The surface this binder has to cover is mostly helical: a greasy stretch of leucine, valine, alanine and tryptophan, dotted with lysines and acids, with proline and tyrosine toward one end and a few strand and loop residues at the edges. It belongs to an NTPase from Saprospiraceae bacterium, and the sequence shown may be only one domain of it. The binder is a nanobody, a single antibody domain that reaches its target mainly through three loops, CDR1 to CDR3. Every structure and every outcome below is computed, not measured, so a real experiment could disagree.

Target sequence: MAIYVLTGEIGSGKTTALFNEIKGQINIGGFLSPVKNQIRQFYFIRNGLYMPMEQLGEHYNTDLVVGKYIFDSKAFNLAKVQFALDWDSSLDLLVLDEFGPLEFKNQGLLPELNPYLKAAQENTKQNMLIVVRNTLMESFAKLYAVNQIIYKEDVSDFFRKVLG

Starting nanobody: QVQLVETGGGLVQAGGSLRLSCAASGNVPSFNYEGWYRQAPGKQRELVAAIFEDGDEIYADSVQGRFTISRDNAKNAVYLQMNSLTPEDTAVYFCNALRFHSDNPLDSSIYWGQGTQVTVSS

In silico complex, binder last:
Amino acid sequence: MAIYVLTGEIGSGKTTALFNEIKGQINIGGFLSPVKNQIRQFYFIRNGLYMPMEQLGEHYNTDLVVGKYIFDSKAFNLAKVQFALDWDSSLDLLVLDEFGPLEFKNQGLLPELNPYLKAAQENTKQNMLIVVRNTLMESFAKLYAVNQIIYKEDVSDFFRKVLG
Amino acid sequence: QVQLVETGGGLVQAGGSLRLSCAASGNVPSFNYEGWYRQAPGKQRELVAAIFEDGDEIYADSVQGRFTISRDNAKNAVYLQMNSLTPEDTAVYFCNALRFHSDNPLDSSIYWGQGTQVTVSS
Repeated sequence: MAIYVLTGEIGSGKTTALFNEIKGQINIGGFLSPVKNQIRQFYFIRNGLYMPMEQLGEHYNTDLVVGKYIFDSKAFNLAKVQFALDWDSSLDLLVLDEFGPLEFKNQGLLPELNPYLKAAQENTKQNMLIVVRNTLMESFAKLYAVNQIIYKEDVSDFFRKVLG
Repeated sequence: QVQLVETGGGLVQAGGSLRLSCAASGNVPSFNYEGWYRQAPGKQRELVAAIFEDGDEIYADSVQGRFTISRDNAKNAVYLQMNSLTPEDTAVYFCNALRFHSDNPLDSSIYWGQGTQVTVSS
């Protein structure tokens, strides 16, 4: 059982705590969702690339909008590709920051990343750390078997344990 | 069995240009994604440029405006035009291609070339 969840309130510093732990590590893959220049990004851990996942600007009638967000399908397509490449690399830990409202609607990272989550919960050789907001944790636990739920305060000890 | 082979690497003076080619051979499928990555000594492999099946292109910030990815589907080839080269562009450049299988995404076909050296002298 290899799915771990980092949970907490929005803005609780979860992404910052993860950044502090991935510095200097070479066997961690996946992505973080930092805010850079007031725009939410993908940060691809294995190659250091930032990619805006949302954009500010005019909304067109044909754009897909969820609340105030316009999502860049190009960024999500790259995230799916990078995750597949990282999975194929047999890393010690894959980080998915964040599994959120889009994914519960089978959008964003889903459905394409669902097989990886299903495989991780059944295969003890691949560890995943999934970031899920506290308000969505019950819904997430109905979809996937979770080995352990951790909080920001546990992140340092968790990385020490998983990376050895 | 698909093989990716990079050509076009070499030594070039700063400010110069190179064009890398990645040719796919064998029973080449339709790729969803083709990309150029590079790895300098002591550094992680980084994405340089990529092109998706629909023609969308992505560039790393460090190469934006200087490098151009292009694709020739008739030749099963992808190119990287590299202009205004600096010593910081010195690396082994790898091409990558990926096909998601709709019936088993975990068993996607992933191919890497063996790399071509680019050296930019000051």

Residues are counted straight along each chain as shown, not by an antibody numbering scheme.

In the starting model, the binder's CDR1 and CDR2 sit over the target's K74, N77, L78 and V81. Its long CDR3 covers V81, A84, L85, W87 and D88, then runs on to P115, Y116 and A119. Each candidate below changes one or more binder residues in the best design so far.

What happens if the CDR1 tyrosine becomes a positively charged arginine, Y33->R? In the starting design, Y33 rests against the target's L78 and V81.

Result: the candidate is much less likely to bind, by the model, and the starting design remains the best so far. No reliable placement emerges, so there are no new contacts to read. A likely reason is that arginine puts a charge where an aromatic ring had met two greasy side chains.

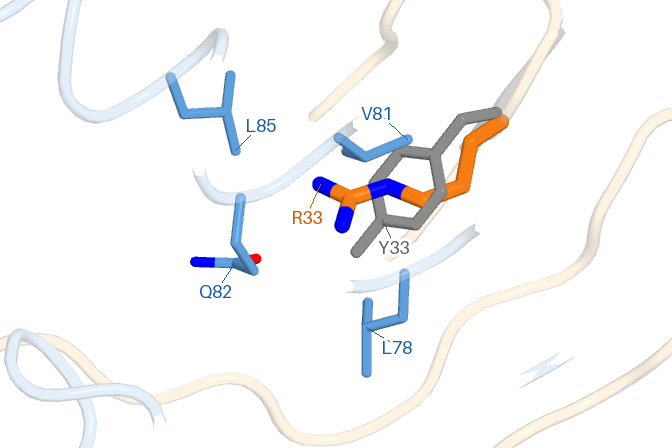
Y33->R in close-up, with the old side chain in gray, the new one in orange and the target's L78, V81, Q82 and L85 in blue, the variant being laid onto the earlier design's pose. In every panel, a dashed line is a polar contact in that particular model; the discussion ignores those that don't recur across predictions.

Can a flexible methionine stand in for the CDR2 isoleucine, I58->M? I58 touches the target's M51, K74 and L78.

Result: this mutation is predicted to be strongly damaging, and the best design so far is unchanged. M58 still meets M51 and L78 but no longer K74. Farther away, F100 gains K80 and S108 gains a hydrogen bond to Y116, while P105 loses its backbone hydrogen bond to Y116 and L106 lets go of P115 and Y116. Methionine is greasy too, so its longer, floppier shape may be the problem, though the contacts don't fully explain so large a drop.

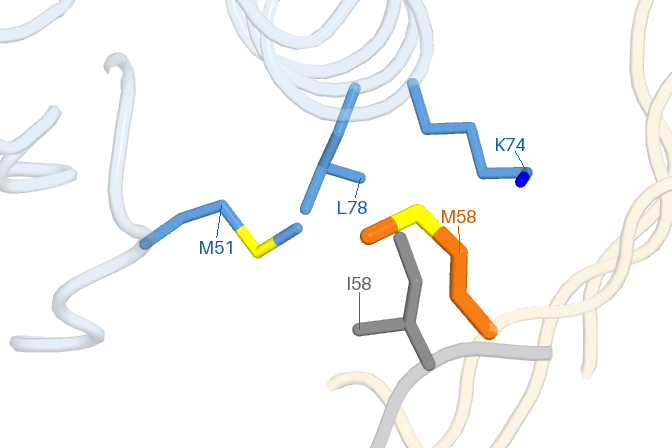
I58->M in close-up, with the target's M51, K74 and L78.

Does CDR3 need a ring at position 100, or will a branched greasy side chain do, as in F100->I? F100 lies against the target's V81 and A84.

Result: the candidate falls far behind in the prediction, so F100 stays. The model finds no dependable pose for it. Isoleucine keeps the greasy character but is smaller and has no ring, which suggests that aromatic bulk matters here.

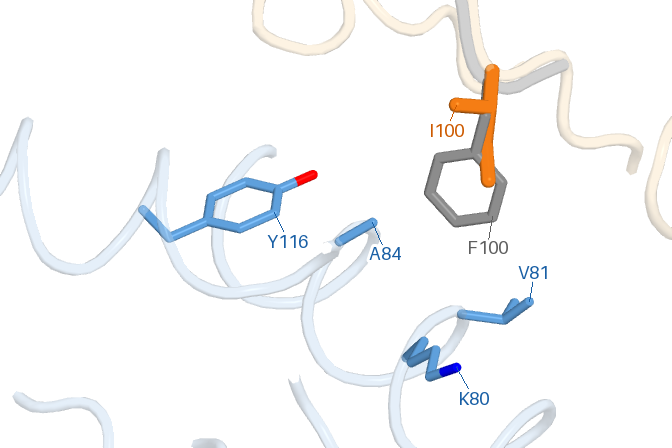
F100->I in close-up, laid onto the earlier design's pose, with the target's K80, V81, A84 and Y116.

What if three contact positions change together, I58->P, F100->R and L106->E? I58 touches M51, K74 and L78; F100 touches V81 and A84; L106 reaches W87, P115, Y116 and A119, all on the target.

Result: the combination is computed to be highly unfavorable, and the starting design is still the one to beat. None of the three new side chains has a trustworthy position. Two of them place charges where greasy residues had been, a plausible cause, but the trial can't say which mutation costs most.

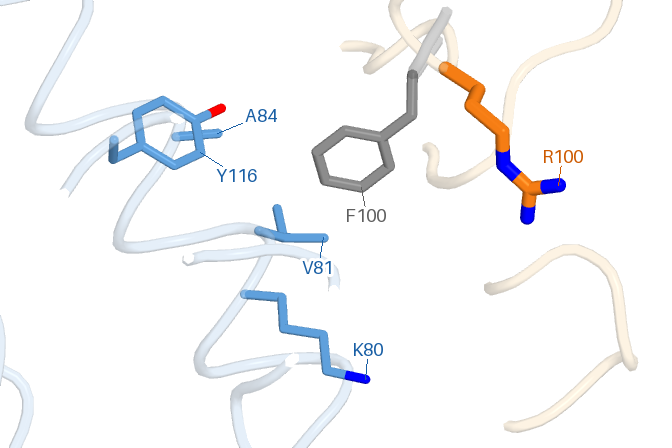
F100->R in close-up, laid onto the earlier design's pose, with the target's K80, V81, A84 and Y116.

How does the interface respond to Y33->N, F52->E and L98->F together? Y33 covers the target's L78 and V81, F52 in CDR2 covers N77 and L78, and L98 in CDR3 touches L85.

Result: the candidate is predicted to bind much more weakly than the best design so far, which carries on unaltered. The model offers no contacts it can stand behind. Two aromatic rings give way to polar or charged groups, which probably hurts beside L78, but the three effects can't be separated.

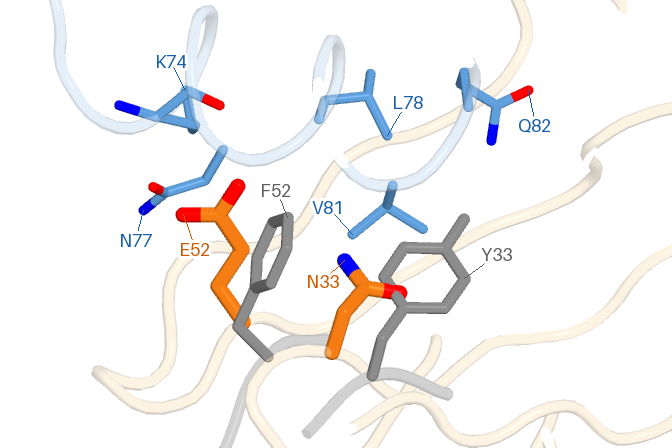
Y33->N and F52->E in close-up, with the target's K74, N77, L78, V81 and Q82.

Would greasy side chains without rings serve at the same two places, with Y33->I and F52->M, alongside E57->Q? Y33 meets the target's L78 and V81, F52 meets N77 and L78, and E57 only grazes K74.

Result: by the model, this candidate is far less likely to bind, and none of its mutations is kept. Again there is no settled pose. Both rings are gone, and so is a negative charge near a lysine. Either loss could matter, and nothing here tells them apart.

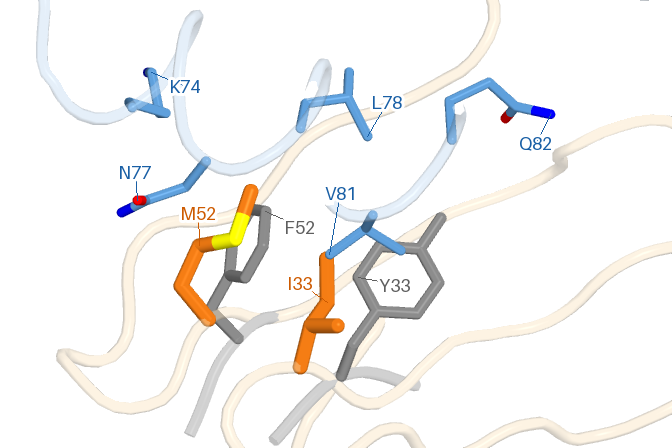
Y33->I and F52->M in close-up, with the target's K74, N77, L78, V81 and Q82.

What do F52->K and D56->E do to CDR2? F52 lies on the target's N77 and L78, while D56 sits against K74, a negative charge beside a positive one.

Result: the pair is predicted to be severely damaging, and the best design so far keeps both original residues. No new contacts can be trusted. The lysine at 52 brings a positive charge close to the target's K74, which may repel it; glutamate keeps the charge of aspartate but is longer, and its own effect stays hidden.

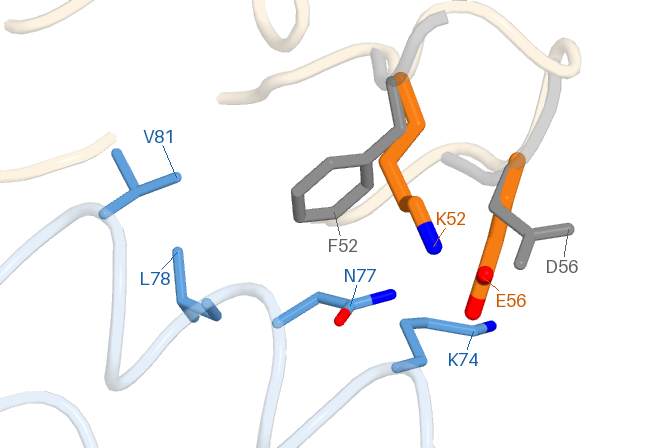
F52->K and D56->E in close-up, laid onto the earlier design's pose, with the target's K74, N77, L78 and V81.

Can a larger ring in CDR3 go with a smaller side chain in CDR2, as in F100->W with F52->L? F100 touches the target's V81 and A84, and F52 touches N77 and L78.

Result: the candidate comes out behind in the prediction, this time by a less drastic margin, and is not carried forward. W100 meets K80, A84 and Y116, and the backbone of E57 gains a hydrogen bond to K74. L52, however, only brushes N77. The lost ring at 52 may outweigh what tryptophan adds, though the pairing doesn't prove it.

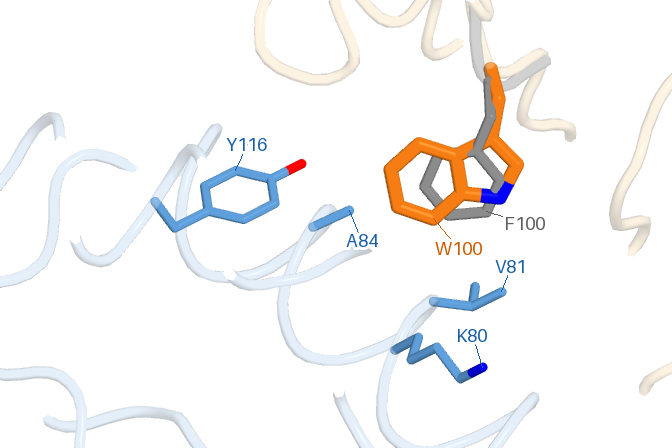
F100->W in close-up, with the target's K80, V81, A84 and Y116.

How do F52->N, F100->H and I110->L fare as a set? F52 covers the target's N77 and L78, F100 covers V81 and A84, and I110 at the far end of CDR3 covers L85 and D88.

Result: the set is computed to be very unfavorable, leaving the best design so far in place. The model commits to no pose. Asparagine and histidine are both more polar than the phenylalanines they replace, a probable handicap on a greasy surface; whether I110->L adds to the harm is unknown.

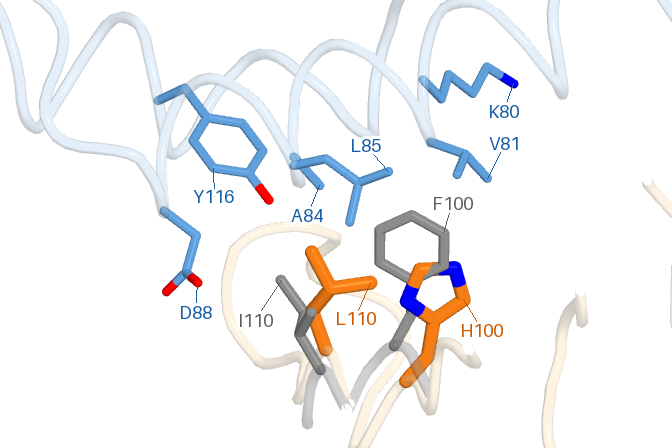
F100->H and I110->L in close-up, laid onto the earlier design's pose, with the target's K80, V81, A84, L85, D88 and Y116.

What is left if the side chain at position 33 is removed altogether, Y33->G? The tyrosine touches the target's L78 and V81.

Result: the candidate is much less likely to bind, by the model, so Y33 stays. It has no reliable pose. Glycine has no side chain to cover L78 or V81, and that missing contact is the simplest explanation.

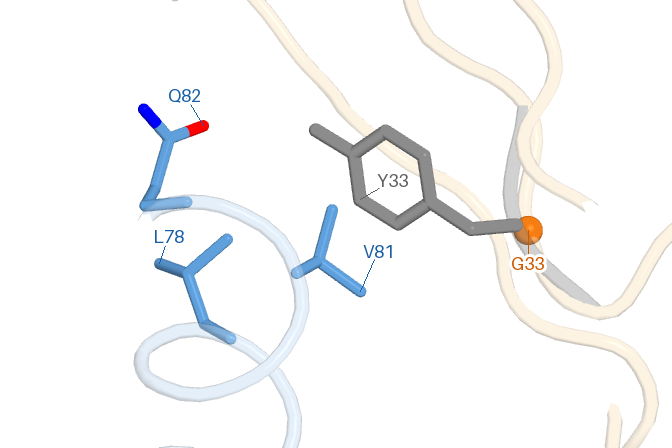
Y33->G in close-up, laid onto the earlier design's pose, with the target's L78, V81 and Q82.

Can residues that don't touch the target matter? E34->M in CDR1 and D103->S in CDR3 both change positions with no steady target contact.

Result: the candidate is predicted to bind more tightly, and with both mutations it becomes the best design so far. M34 and S103 still don't touch the target. Around them, binder L47 gains the target's N47, L98 gains V81, and F100 takes up K80 while giving up V81; L106 loses A119. The benefit must be indirect, and the contacts don't show which mutation brings it.

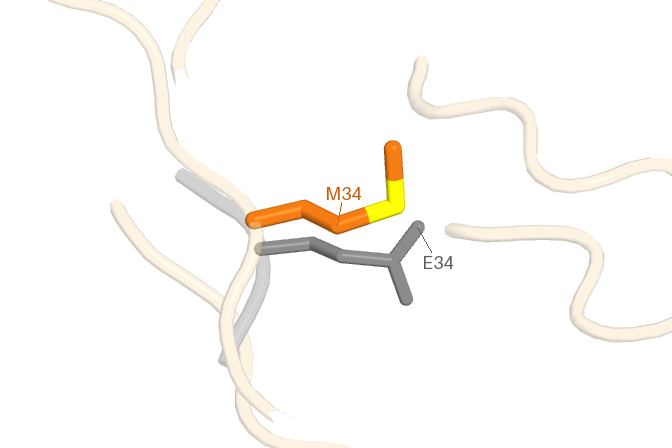
E34->M in close-up, with no target residue near enough to be drawn.

Does CDR3 need its proline, or can P105->G replace it? In the current best, P105 touches the target's E112, P115 and Y116, and its backbone makes a hydrogen bond to Y116.

Result: on its own, this mutation is computed to be unfavorable, and P105 is retained. G105 just skims P115 and Y116, and S102 loses E112, although F100 regains V81. Glycine has no side chain to fill the space, which probably accounts for much of the loss.

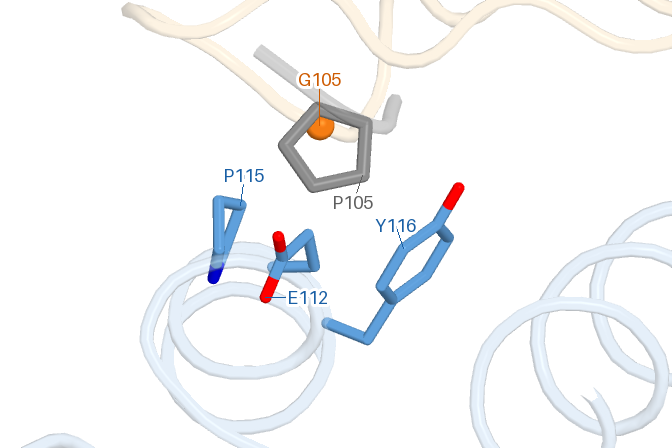
P105->G in close-up, with the target's E112, P115 and Y116.

What if that same glycine comes with two neighbors, as F100->W, P105->G and D107->Q? F100 touches the target's K80, A84 and E112; P105 has the contacts just described; D107 has no steady contact.

Result: the trio comes out ahead in the prediction and is carried forward as the best design so far. W100 meets K80, V81, A84 and E112, Q107 now reaches P115 and Y116, and S108 gains a hydrogen bond to Y116. The price is contact at G105, which barely meets P115, and the loss of E46 and L47 from the target's N47 and of S102 from E112. Since P105->G alone does worse, the other two probably make up for it, through a bigger ring and an uncharged polar side chain. Their separate shares are unknown.

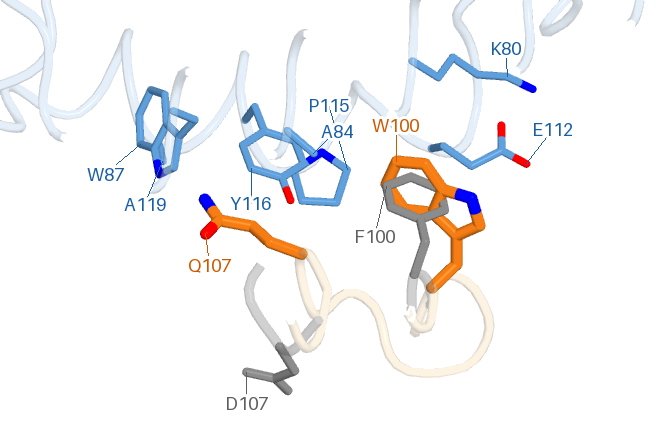
F100->W and D107->Q in close-up, with the target's K80, A84, W87, E112, P115, Y116 and A119.

How does the new best take Y33->D and I110->V? Y33 now touches the target's V81, and I110 touches A84, L85 and D88.

Result: the candidate is predicted to bind more weakly and is set aside. The nanobody settles in a different pose, where D33 only grazes N77 and V110 touches V81. A charged aspartate is a poor substitute for a ring beside V81, and valine is smaller than isoleucine, but the shifted pose blurs any finer reading.

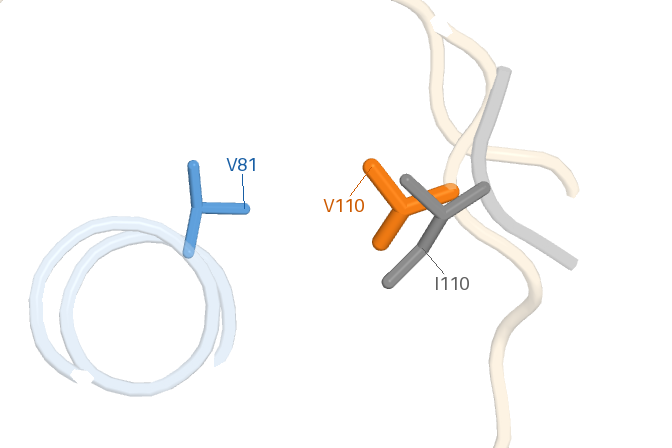
I110->V in close-up, the old binder laid onto the new pose, with the target's V81.

Can the end of CDR3 be trimmed, with Q107->N and S108->G? Q107 rests on the target's P115 and Y116, and S108 makes a hydrogen bond to Y116.

Result: trimming is predicted to be heavily damaging, and the best design so far keeps Q107 and S108. N107 still touches Y116 but not P115, and G108 hardly meets Y116, with the hydrogen bond gone. Asparagine is shorter than glutamine and glycine has no side chain, so lost reach is a reasonable explanation for the pair.

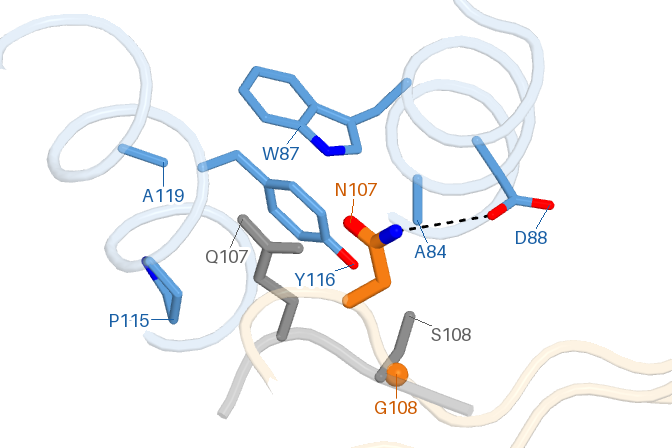
Q107->N and S108->G in close-up, with the target's A84, W87, D88, P115, Y116 and A119.

What does S103->D do, putting back the aspartate that the starting design had? S103 has no steady contact with the target.

Result: the mutation is predicted to be advantageous, and D103 returns in a new best design so far. D103 itself still touches nothing on the target. Next to it, S102 now meets E112 and P115, and the backbone of S108 gains a hydrogen bond to Y116. The effect looks indirect, perhaps through the loop, but the contacts don't show how.

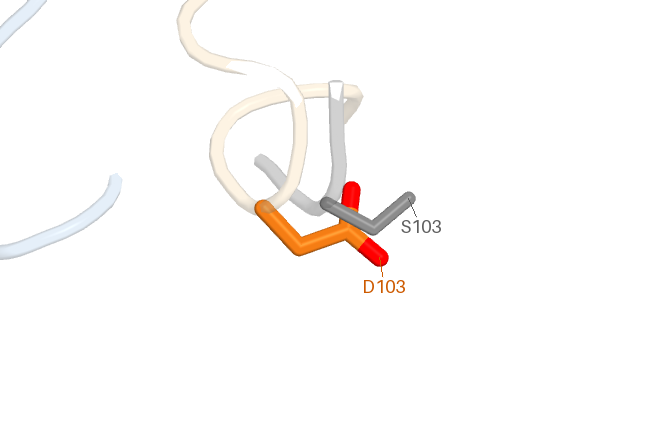
S103->D in close-up, with no target residue near enough to be drawn.

What follows from D56->N, L98->S and S102->D together? D56 sits against the target's K74, L98 against V81, and S102 against E112 and P115.

Result: the candidate falls a long way behind in the prediction, and all three residues stay as they were. No pose is dependable. The chemistry looks adverse throughout: a negative charge is lost beside K74, a greasy side chain beside V81, and a negative charge is added beside the acidic E112. How the damage divides is unclear.

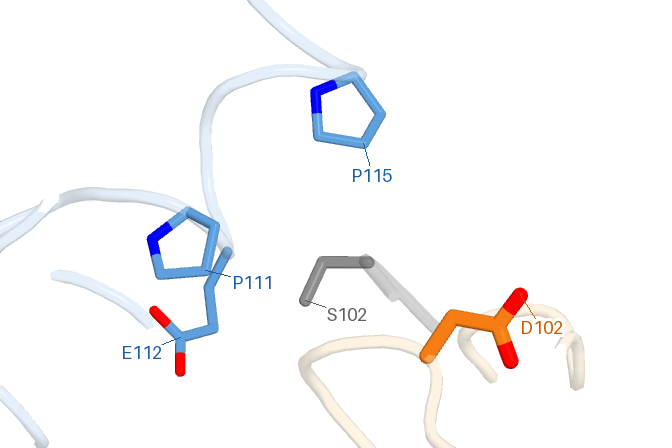
S102->D in close-up, laid onto the earlier design's pose, with the target's P111, E112 and P115.

The overall best is therefore the design that regained D103. It differs from the start by E34->M, F100->W, P105->G and D107->Q, and is predicted to be far better than the starting nanobody.

Final design: QVQLVETGGGLVQAGGSLRLSCAASGNVPSFNYMGWYRQAPGKQRELVAAIFEDGDEIYADSVQGRFTISRDNAKNAVYLQMNSLTPEDTAVYFCNALRWHSDNGLQSSIYWGQGTQVTVSS

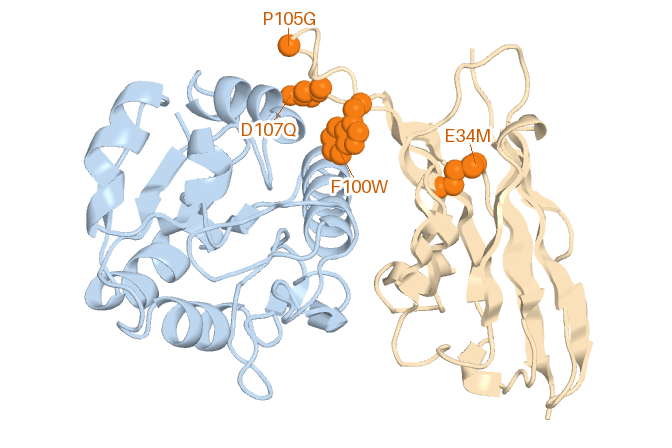
The whole final complex, with the target in pale blue, the binder in pale orange and the side chains that differ from the start as orange spheres.

So what does this target want from a binder? The predictions favor aromatic rings over its greasy helical surface. At position 33, near V81, tyrosine beats every replacement tried; arginine and glycine fail there alone, the others only in company. At position 52, over N77 and L78, phenylalanine is never bettered, though it is never tested alone. Position 100 favors a large ring: isoleucine alone fails badly, and tryptophan belongs to the winning trio but also to a losing pair.

Near K74, I58 is worth keeping, since even methionine does much worse. An acid at 56 suits the lysine's charge, but its replacements came only with other changes. The same caution applies to greasy residues at 98 and 110, facing V81, L85 and D88.

Around E112, P115 and Y116, the predictions favor small or uncharged polar side chains: S102, Q107 and S108. Position 105 depends on its neighbors, as glycine loses alone yet sits in the best design. Positions 34 and 103 show that residues away from the target can still shift the outcome.

What to avoid, as far as the predictions go, is charge in place of the rings at 33, 52 and 100, shortened side chains at 107 and 108 together, and, more tentatively, an added acid facing E112.